# Designing a minibinder around the proline loop of a bacterial PPC domain

A proline sits in a surface loop of this target, with a second proline right after it and acidic residues on either side. Nearby, a helix presents arginine and lysine side chains. The target is a bacterial PPC domain-containing protein, and the binder is a 76-residue miniprotein that meets it with two helices.

Target sequence: MLSRVTEIKRIIMIRINPGDDILLGLRQAVKEHGVKNAVVMTGFGSVRHSHFHVVMSNDLPPAESYPKSAQPLDIVAVGGMIIDGRVHAHIDFSDERNGFGGHLEEGCLALTFTVVALADLGEVKLSNWDTFKQEAELR

Starting binder: SKAGELLESQFEELQDEYERMMEKIEMLREQIEANPGDPKKVKQYLKQIAQAMEHHGEQAEGFLGRLAKYLADLAQ

Computed backbone of the complex, before any changes:
Amino acid sequence: MLSRVTEIKRIIMIRINPGDDILLGLRQAVKEHGVKNAVVMTGFGSVRHSHFHVVMSNDLPPAESYPKSAQPLDIVAVGGMIIDGRVHAHIDFSDERNGFGGHLEEGCLALTFTVVALADLGEVKLSNWDTFKQEAELR
Amino acid sequence: SKAGELLESQFEELQDEYERMMEKIEMLREQIEANPGDPKKVKQYLKQIAQAMEHHGEQAEGFLGRLAKYLADLAQ
Repeated sequence: MLSRVTEIKRIIMIRINPGDDILLGLRQAVKEHGVKNAVVMTGFGSVRHSHFHVVMSNDLPPAESYPKSAQPLDIVAVGGMIIDGRVHAHIDFSDERNGFGGHLEEGCLALTFTVVALADLGEVKLSNWDTFKQEAELR
Repeated sequence: SKAGELLESQFEELQDEYERMMEKIEMLREQIEANPGDPKKVKQYLKQIAQAMEHHGEQAEGFLGRLAKYLADLAQ
């Protein structure tokens, strides 16, 4: 197990407009505000197109699936982090009966809007924490 | 311009994604080499390599489309 303590520097509120790509909008906001490391605190809205990926095996690297849909969906949650300026977010959706989601990909197009809140963590060292590199390489 | 700076940032992201893809492919090659007598695992790992390349190709196509639109708008 590896851990580091940090503080919240500021909160950044982001609105993705109807028809805009959620991942591209998040990347734009991260660049504009000079964000290096952050926590995705919350996110909600709706999409008219979705694209995400999920793991499909217990191997390393795992097999993956990349579902896409033009189905309108509610966004129940957006989570994840920004690590070294890179957006690594997961997104959960709901239709009338089911909840599902995974790793946020390009192609999630906002239907009504998408609002996301980031907690900026500043320069805390988290490089490559979102890989399966050995712990000794991360210290 | 703002639009030009955004495209430059998107190109940098595409380059970072390419490097991550190549790291993943190298790991999958190592798994193939570690399982020489298991044709089912080799087939699985080859499919994962193909998927990673297809996924990056899709991201690159998306970027090139946005770049082409930007250049067309400048030409008006």

All structures and binding effects here are computed estimates, and none has been tested experimentally. Each design is compared with the baseline, the best binder so far, and every edit is to the binder.

## The charged contacts

We begin with R20I/E58K. On the binder's first helix, Arg20 rests against the target's Arg86 despite their like charges, while Glu58 on the second helix forms a salt bridge with the target's Lys68. With both edits in place, the binder is predicted to bind worse.

Ile20 only grazes Arg86, and Lys58 puts a positive charge beside Lys68. The binder's Gln31 gains a hydrogen bond to the backbone of target Leu60. Turning attraction into repulsion at position 58 is a likely cost, though the edits are not tested separately.

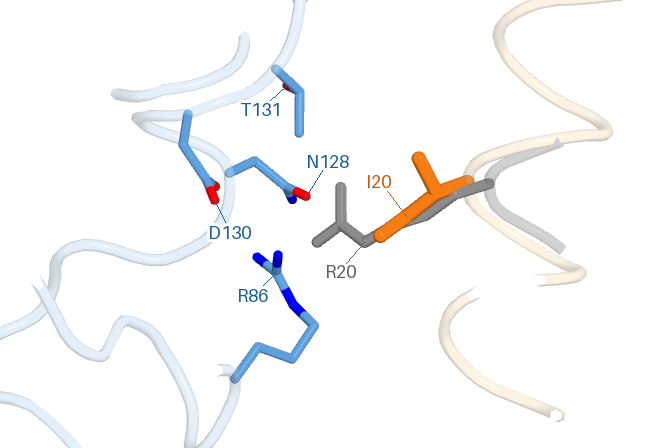
R20I near target Arg86, with the old side chain in gray, the new one in orange and target residues in blue. Here and below, any dashes link polar atoms that lie close in one sampled model; the text counts only contacts that most of the models share.

E13K changes a first-helix glutamate that lies against the target's Arg27 and forms a salt bridge with it. The edit makes predicted binding much weaker. The binder no longer settles into a reliable placement, perhaps because lysine brings positive charge to an already positive helix.

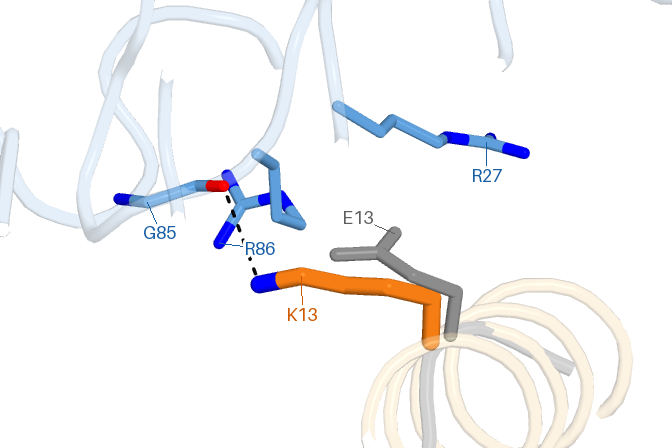
E13K with target Arg27, Gly85 and Arg86.

E58Q/R66L edits the second helix, where Glu58 pairs with target Lys68, and Arg66 touches target Leu24 while pairing with Glu106. The variant shows far poorer modelled binding, and its position on the target is uncertain. Neither replacement can form a salt bridge, so either could be responsible.

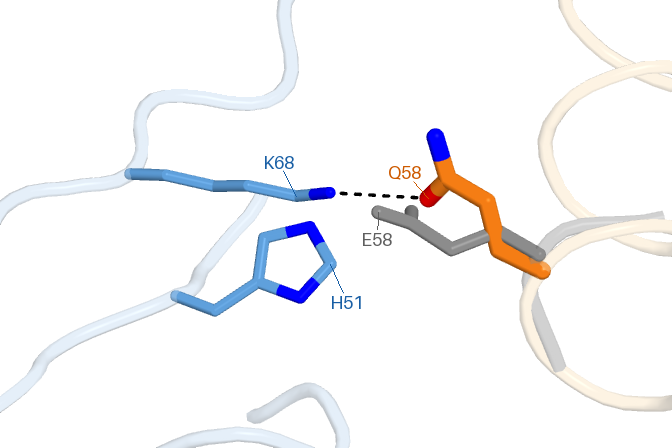
E58Q with target His51 and Lys68.

E13R returns to the glutamate paired with the target's Arg27. Applied to the baseline, it yields a looser binder by prediction. Arg13 still lies against Arg27, but the salt bridge is gone. Both positive replacements lose ground, which suggests that this spot prefers an acid.

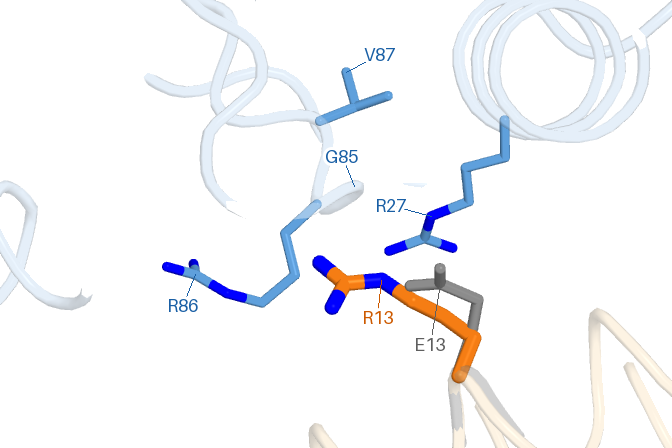
E13R with target Arg27 and Arg86.

R66W swaps the arginine touching target Leu24 and Glu106 for tryptophan. With it in place, the binder is expected to bind far worse, and no dependable arrangement emerges. A large ring might suit leucine, but it cannot supply a countercharge for glutamate.

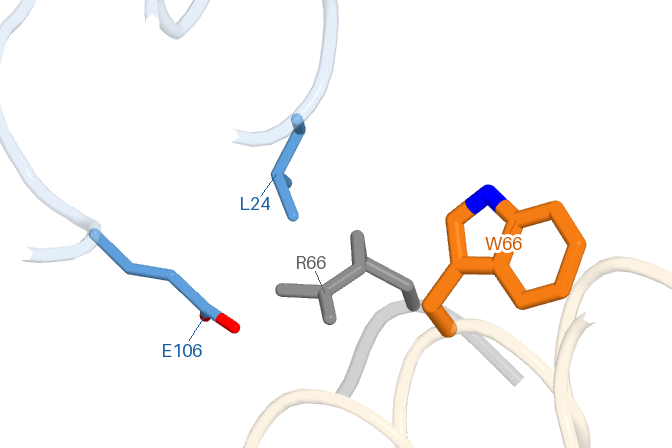
R66W with target Leu24 and Glu106.

E58A trims the binder's partner for target Lys68 to a methyl group. This makes computed binding weaker. Ala58 keeps no lasting contact with the target. Because the edit stands alone and adds no repulsion, it suggests that the salt bridge itself is useful.

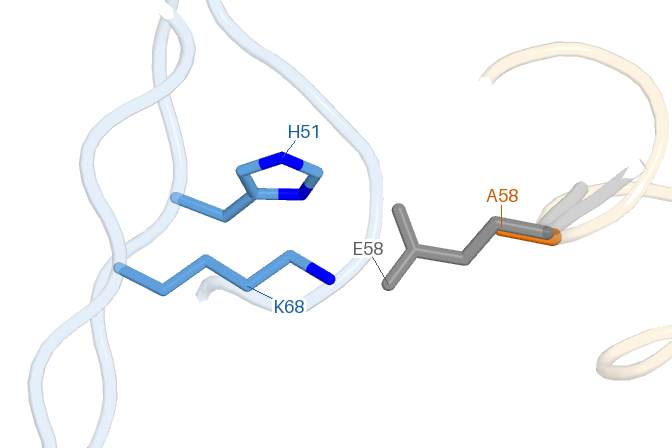
E58A with target His51 and Lys68.

Q51W/R66I pairs two second-helix edits. Gln51 hydrogen-bonds to the backbone of target Glu64 and touches Tyr66, while the binder's Arg66 meets target Leu24 and Glu106. The variant shows much poorer predicted binding, with no clear docking position. Losing Arg66 may be enough to explain that, so we learn little about tryptophan at position 51.

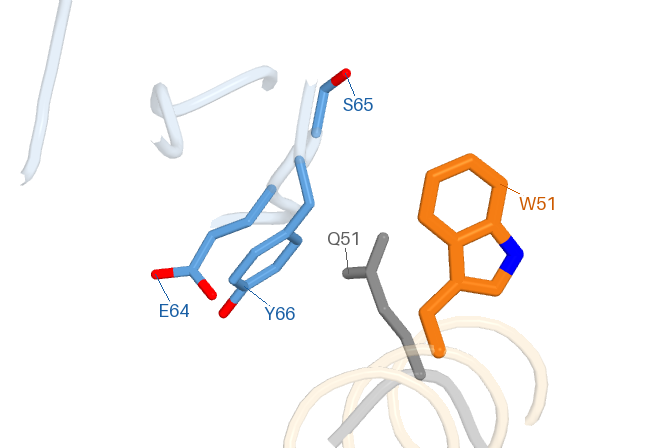
Q51W, laid onto the earlier design's pose, with target Glu64, Ser65 and Tyr66.

## Along the first helix

K24W replaces a binder lysine that rests on the target's Pro61 and forms a salt bridge with Glu64. The edit yields what is predicted to be a looser binder.

Trp24 touches Pro61, Pro62 and Phe132, as an aromatic ring readily can. But the salt bridge disappears, the binder's Gln48 loses its hydrogen bond to the Pro61 backbone, and its Glu17 ends up near the like-charged target Glu106. The added nonpolar contact apparently does not repay those polar costs.

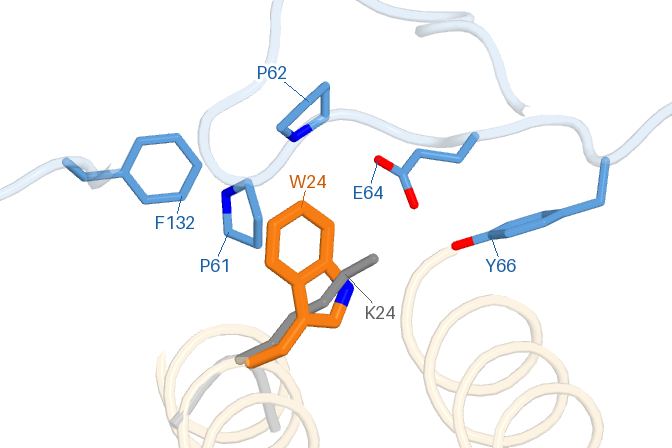
K24W with target Pro61, Pro62, Glu64, Tyr66 and Phe132.

K2R changes a lysine near the binder's N-terminus that has no lasting target contact. With this edit, the binder is predicted to bind better. Arg2 forms a salt bridge with the target's Glu32, plausibly helped by arginine's longer reach and broad charged tip. K2R joins the baseline.

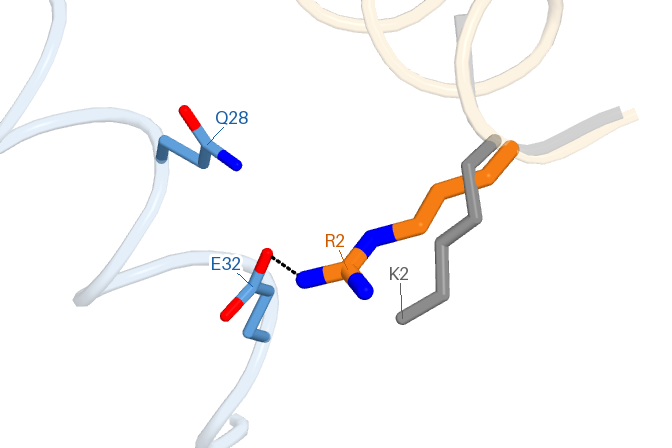
K2R with target Gln28 and Glu32.

M27L/K41H edits both helices. Met27 touches the target's Pro61 and Phe132, while Lys41 only brushes target Asp59. Together the edits make modelled binding weaker.

Leu27 keeps Phe132 but loses Pro61, His41 makes no stable contact, and the binder's Gln48 loses its hydrogen bonds to the backbone of both prolines. Methionine's longer, flexible chain may span this patch better, though K41H could contribute too.

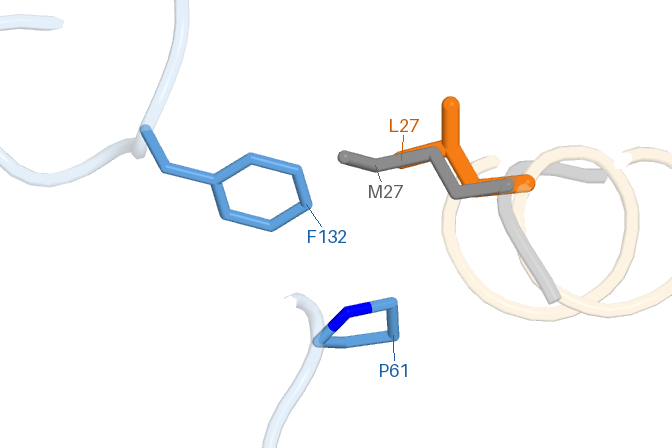
M27L with target Pro61 and Phe132.

E17L replaces the binder's other salt-bridge partner for target Arg27. The variant shows far poorer computed binding and cannot be placed reliably on the target. Leucine suits a helix, but it offers arginine no countercharge, which probably explains the loss.

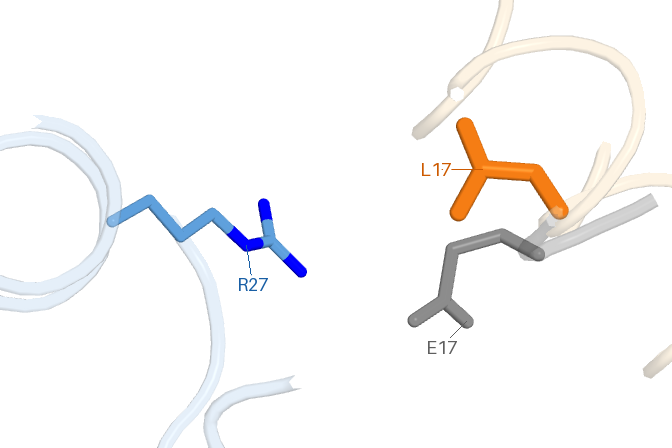
E17L with target Arg27.

R2N/L28E changes Arg2, paired with target Glu32, and Leu28, which leans on target Pro61. Applied to the baseline, the pair is expected to yield a looser binder.

Asn2 loses hold of the target, while Glu28 still touches Pro61. On the binder's second helix, Gln44 gains contact with Ala63 and Tyr45 hydrogen-bonds to the Pro61 backbone, but Gln48 and Gln51 lose their hydrogen bonds to that loop's backbone. The missing salt bridge and the rearranged loop contacts could both matter.

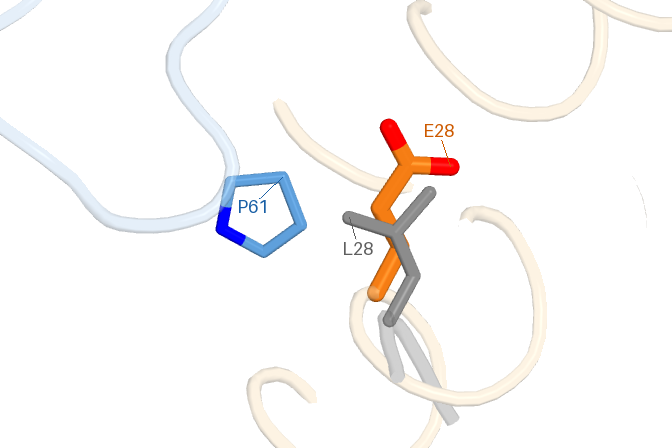
L28E with target Pro61.

## The second helix and its partners

R2I/R66Q edits an arginine on each helix. Arg2 pairs with target Glu32, and in this baseline Arg66 touches target Leu24 without a steady salt bridge. With both replaced, the binder is predicted to bind far worse. Neither Ile2 nor Gln66 keeps a stable contact, so the binder may be losing its grip in both places.

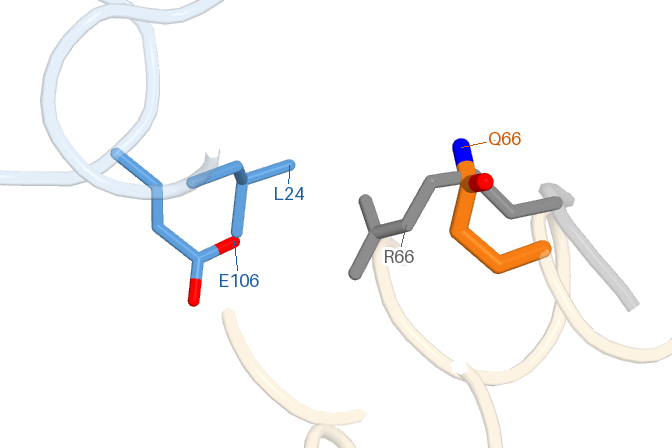
R66Q with target Leu24 and Glu106.

Q44F/R66Y introduces aromatic rings where Gln44 grazes target Ala63 and Arg66 meets target Leu24. The pair makes predicted binding weaker. Phe44 lies against Asp59 and Ala63, and the binder's new Tyr66 keeps the Leu24 contact. However, its Gln48 loses the hydrogen bonds to the proline backbones, a possible part of the cost.

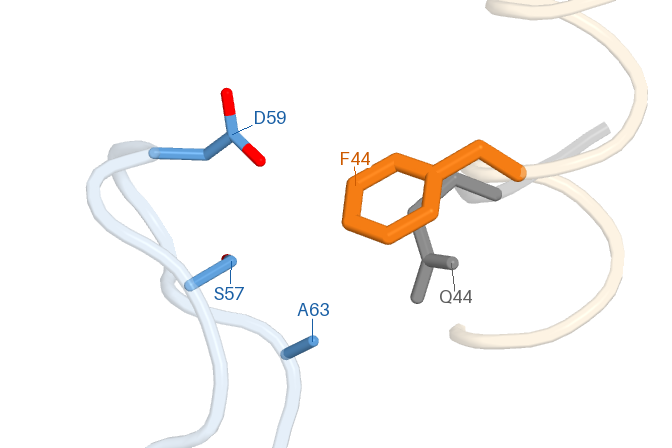
Q44F with target Ser57, Asp59 and Ala63.

R66Y alone replaces that same neighbor of target Leu24, leaving Gln44 intact. This variant shows much poorer modelled binding, with no trustworthy placement. Tyrosine seems a poor substitute for arginine here, and the milder loss in the previous design suggests that Phe44 partly compensates.

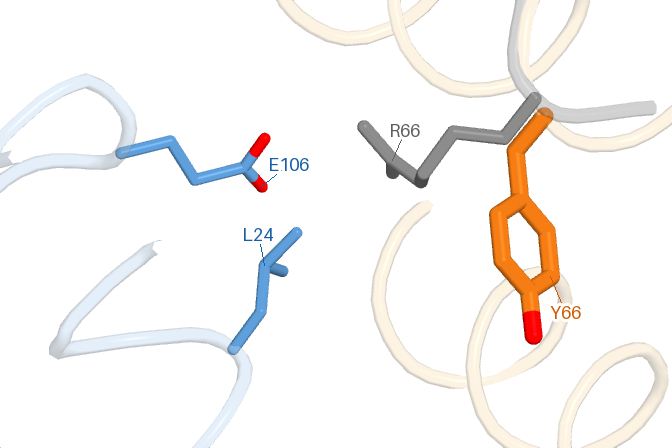
R66Y with target Leu24 and Glu106.

Q59R changes a binder glutamine at the fringe of the target's Glu105 and Glu106. The edit yields a far looser binder by prediction. Despite those nearby acids, Arg59 makes no lasting contact, and the binder's Glu17 now sits near Glu106. That repulsion may contribute, but the contacts do not explain so large a drop.

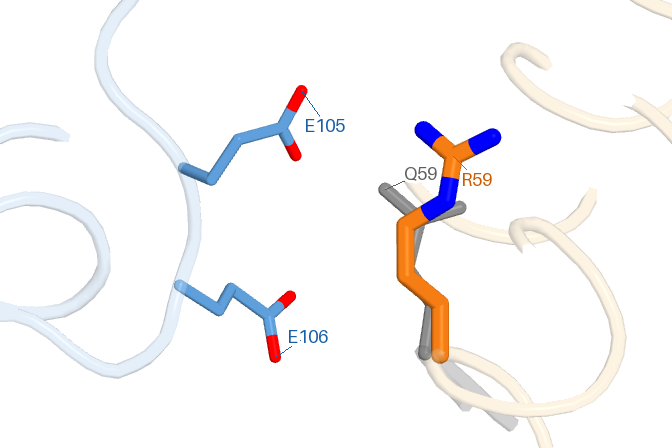
Q59R with target Glu105 and Glu106.

E13D/Q48R shortens the acid paired with target Arg27 and replaces Gln48, which hydrogen-bonds to the backbone of Pro61 and Pro62 and touches Ala63. With these edits, the binder is predicted to bind better.

Asp13 still touches Arg27 but now forms its salt bridge with target Lys31. Arg48 keeps the Pro61 hydrogen bond and Ala63 contact while adding a salt bridge to Asp59. The binder's Asp16 also meets target Arg86, and its Met27 meets Leu60. Both new residues complement the local charge, though neither can be credited alone. Both join K2R in the baseline.

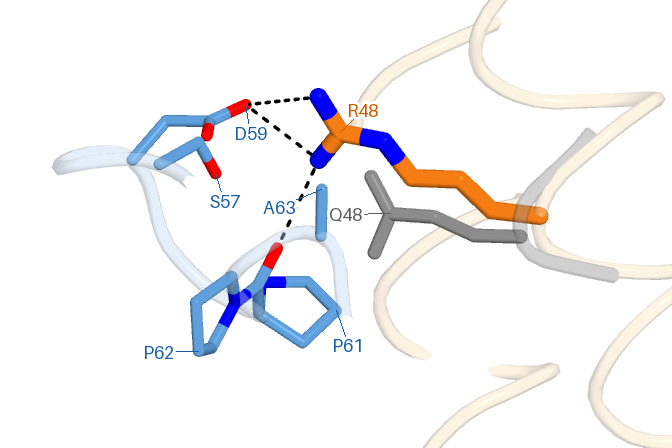
Q48R with target Asp59, Pro61, Pro62 and Ala63.

R66N shortens the binder's Arg66, which in this baseline both touches target Leu24 and pairs with Glu106. The edit makes computed binding weaker, and Asn66 holds on to neither partner. Every design replacing this arginine has lost ground, suggesting that its combination of length and positive charge matters.

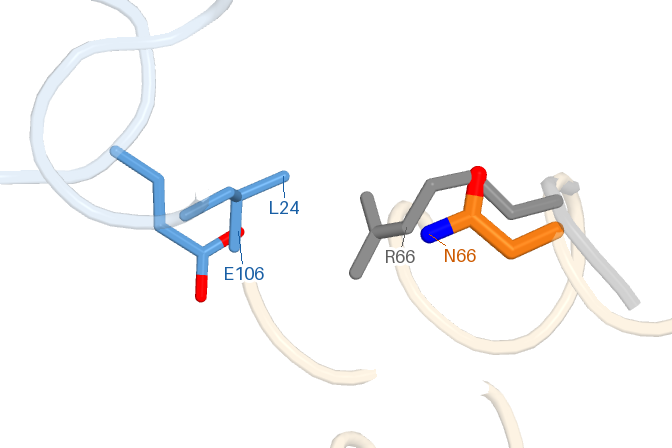
R66N with target Leu24 and Glu106.

## Beside the proline

L28A shrinks the first-helix leucine that leans on the target's Pro61. The variant shows better predicted binding.

Ala28 still touches Pro61. The binder's Tyr45 now does too, and both Tyr45 and Gln44 gain hydrogen bonds to target Asp59. The smaller side chain may leave room for the second helix to settle against the loop. L28A is carried forward.

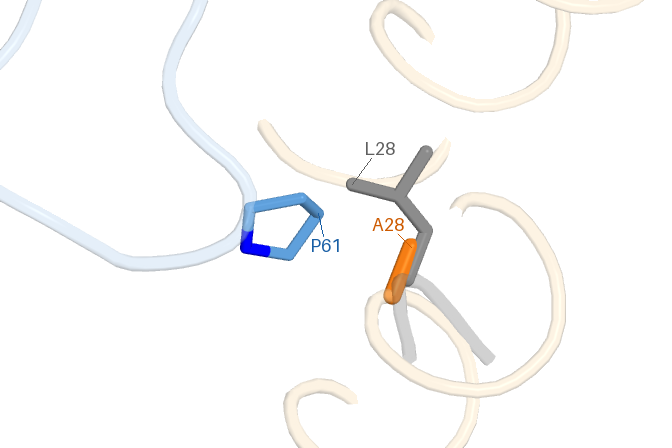
L28A with target Pro61.

## What this target wants

The best design overall carries K2R/E13D/L28A/Q48R. It is predicted to bind far better than the starting binder, and its interface is modelled with confidence.

Final binder: SRAGELLESQFEDLQDEYERMMEKIEMAREQIEANPGDPKKVKQYLKRIAQAMEHHGEQAEGFLGRLAKYLADLAQ

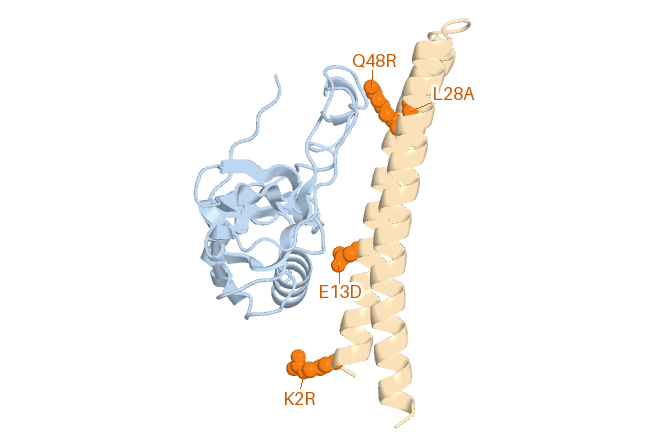
The final complex, with the target in pale blue, the binder in pale orange and side chains that differ from the start as orange spheres.

At the proline loop, the predictions favor nonpolar contact ringed by polar partners. The binder's Met27 spans target Leu60, Pro61 and Phe132, with a small Ala28 beside it. Gln44, Tyr45 and Arg48 converge on target Asp59, Lys24 pairs with Glu64, and Arg48 and Gln51 hydrogen-bond to the loop's backbone.

Elsewhere, they favor matched charges: acids at binder positions 13 and 17 for the target's Lys31 and Arg27, glutamate at 58 for Lys68, and arginine at 66 for Leu24 and Glu106. Binder Glu12 and His55, never edited, also contact target Lys31 and Glu105, respectively. Arginine is favored at position 2, although its salt bridge to Glu32 is not a steady feature of the final model.

The predictions argue against positive charge at position 13, against trading the charged residues at 17, 24, 58 or 66 for neutral ones, and against arginine at 59. Extra contact from a bulky ring does not appear to make up for a lost salt bridge or backbone hydrogen bond.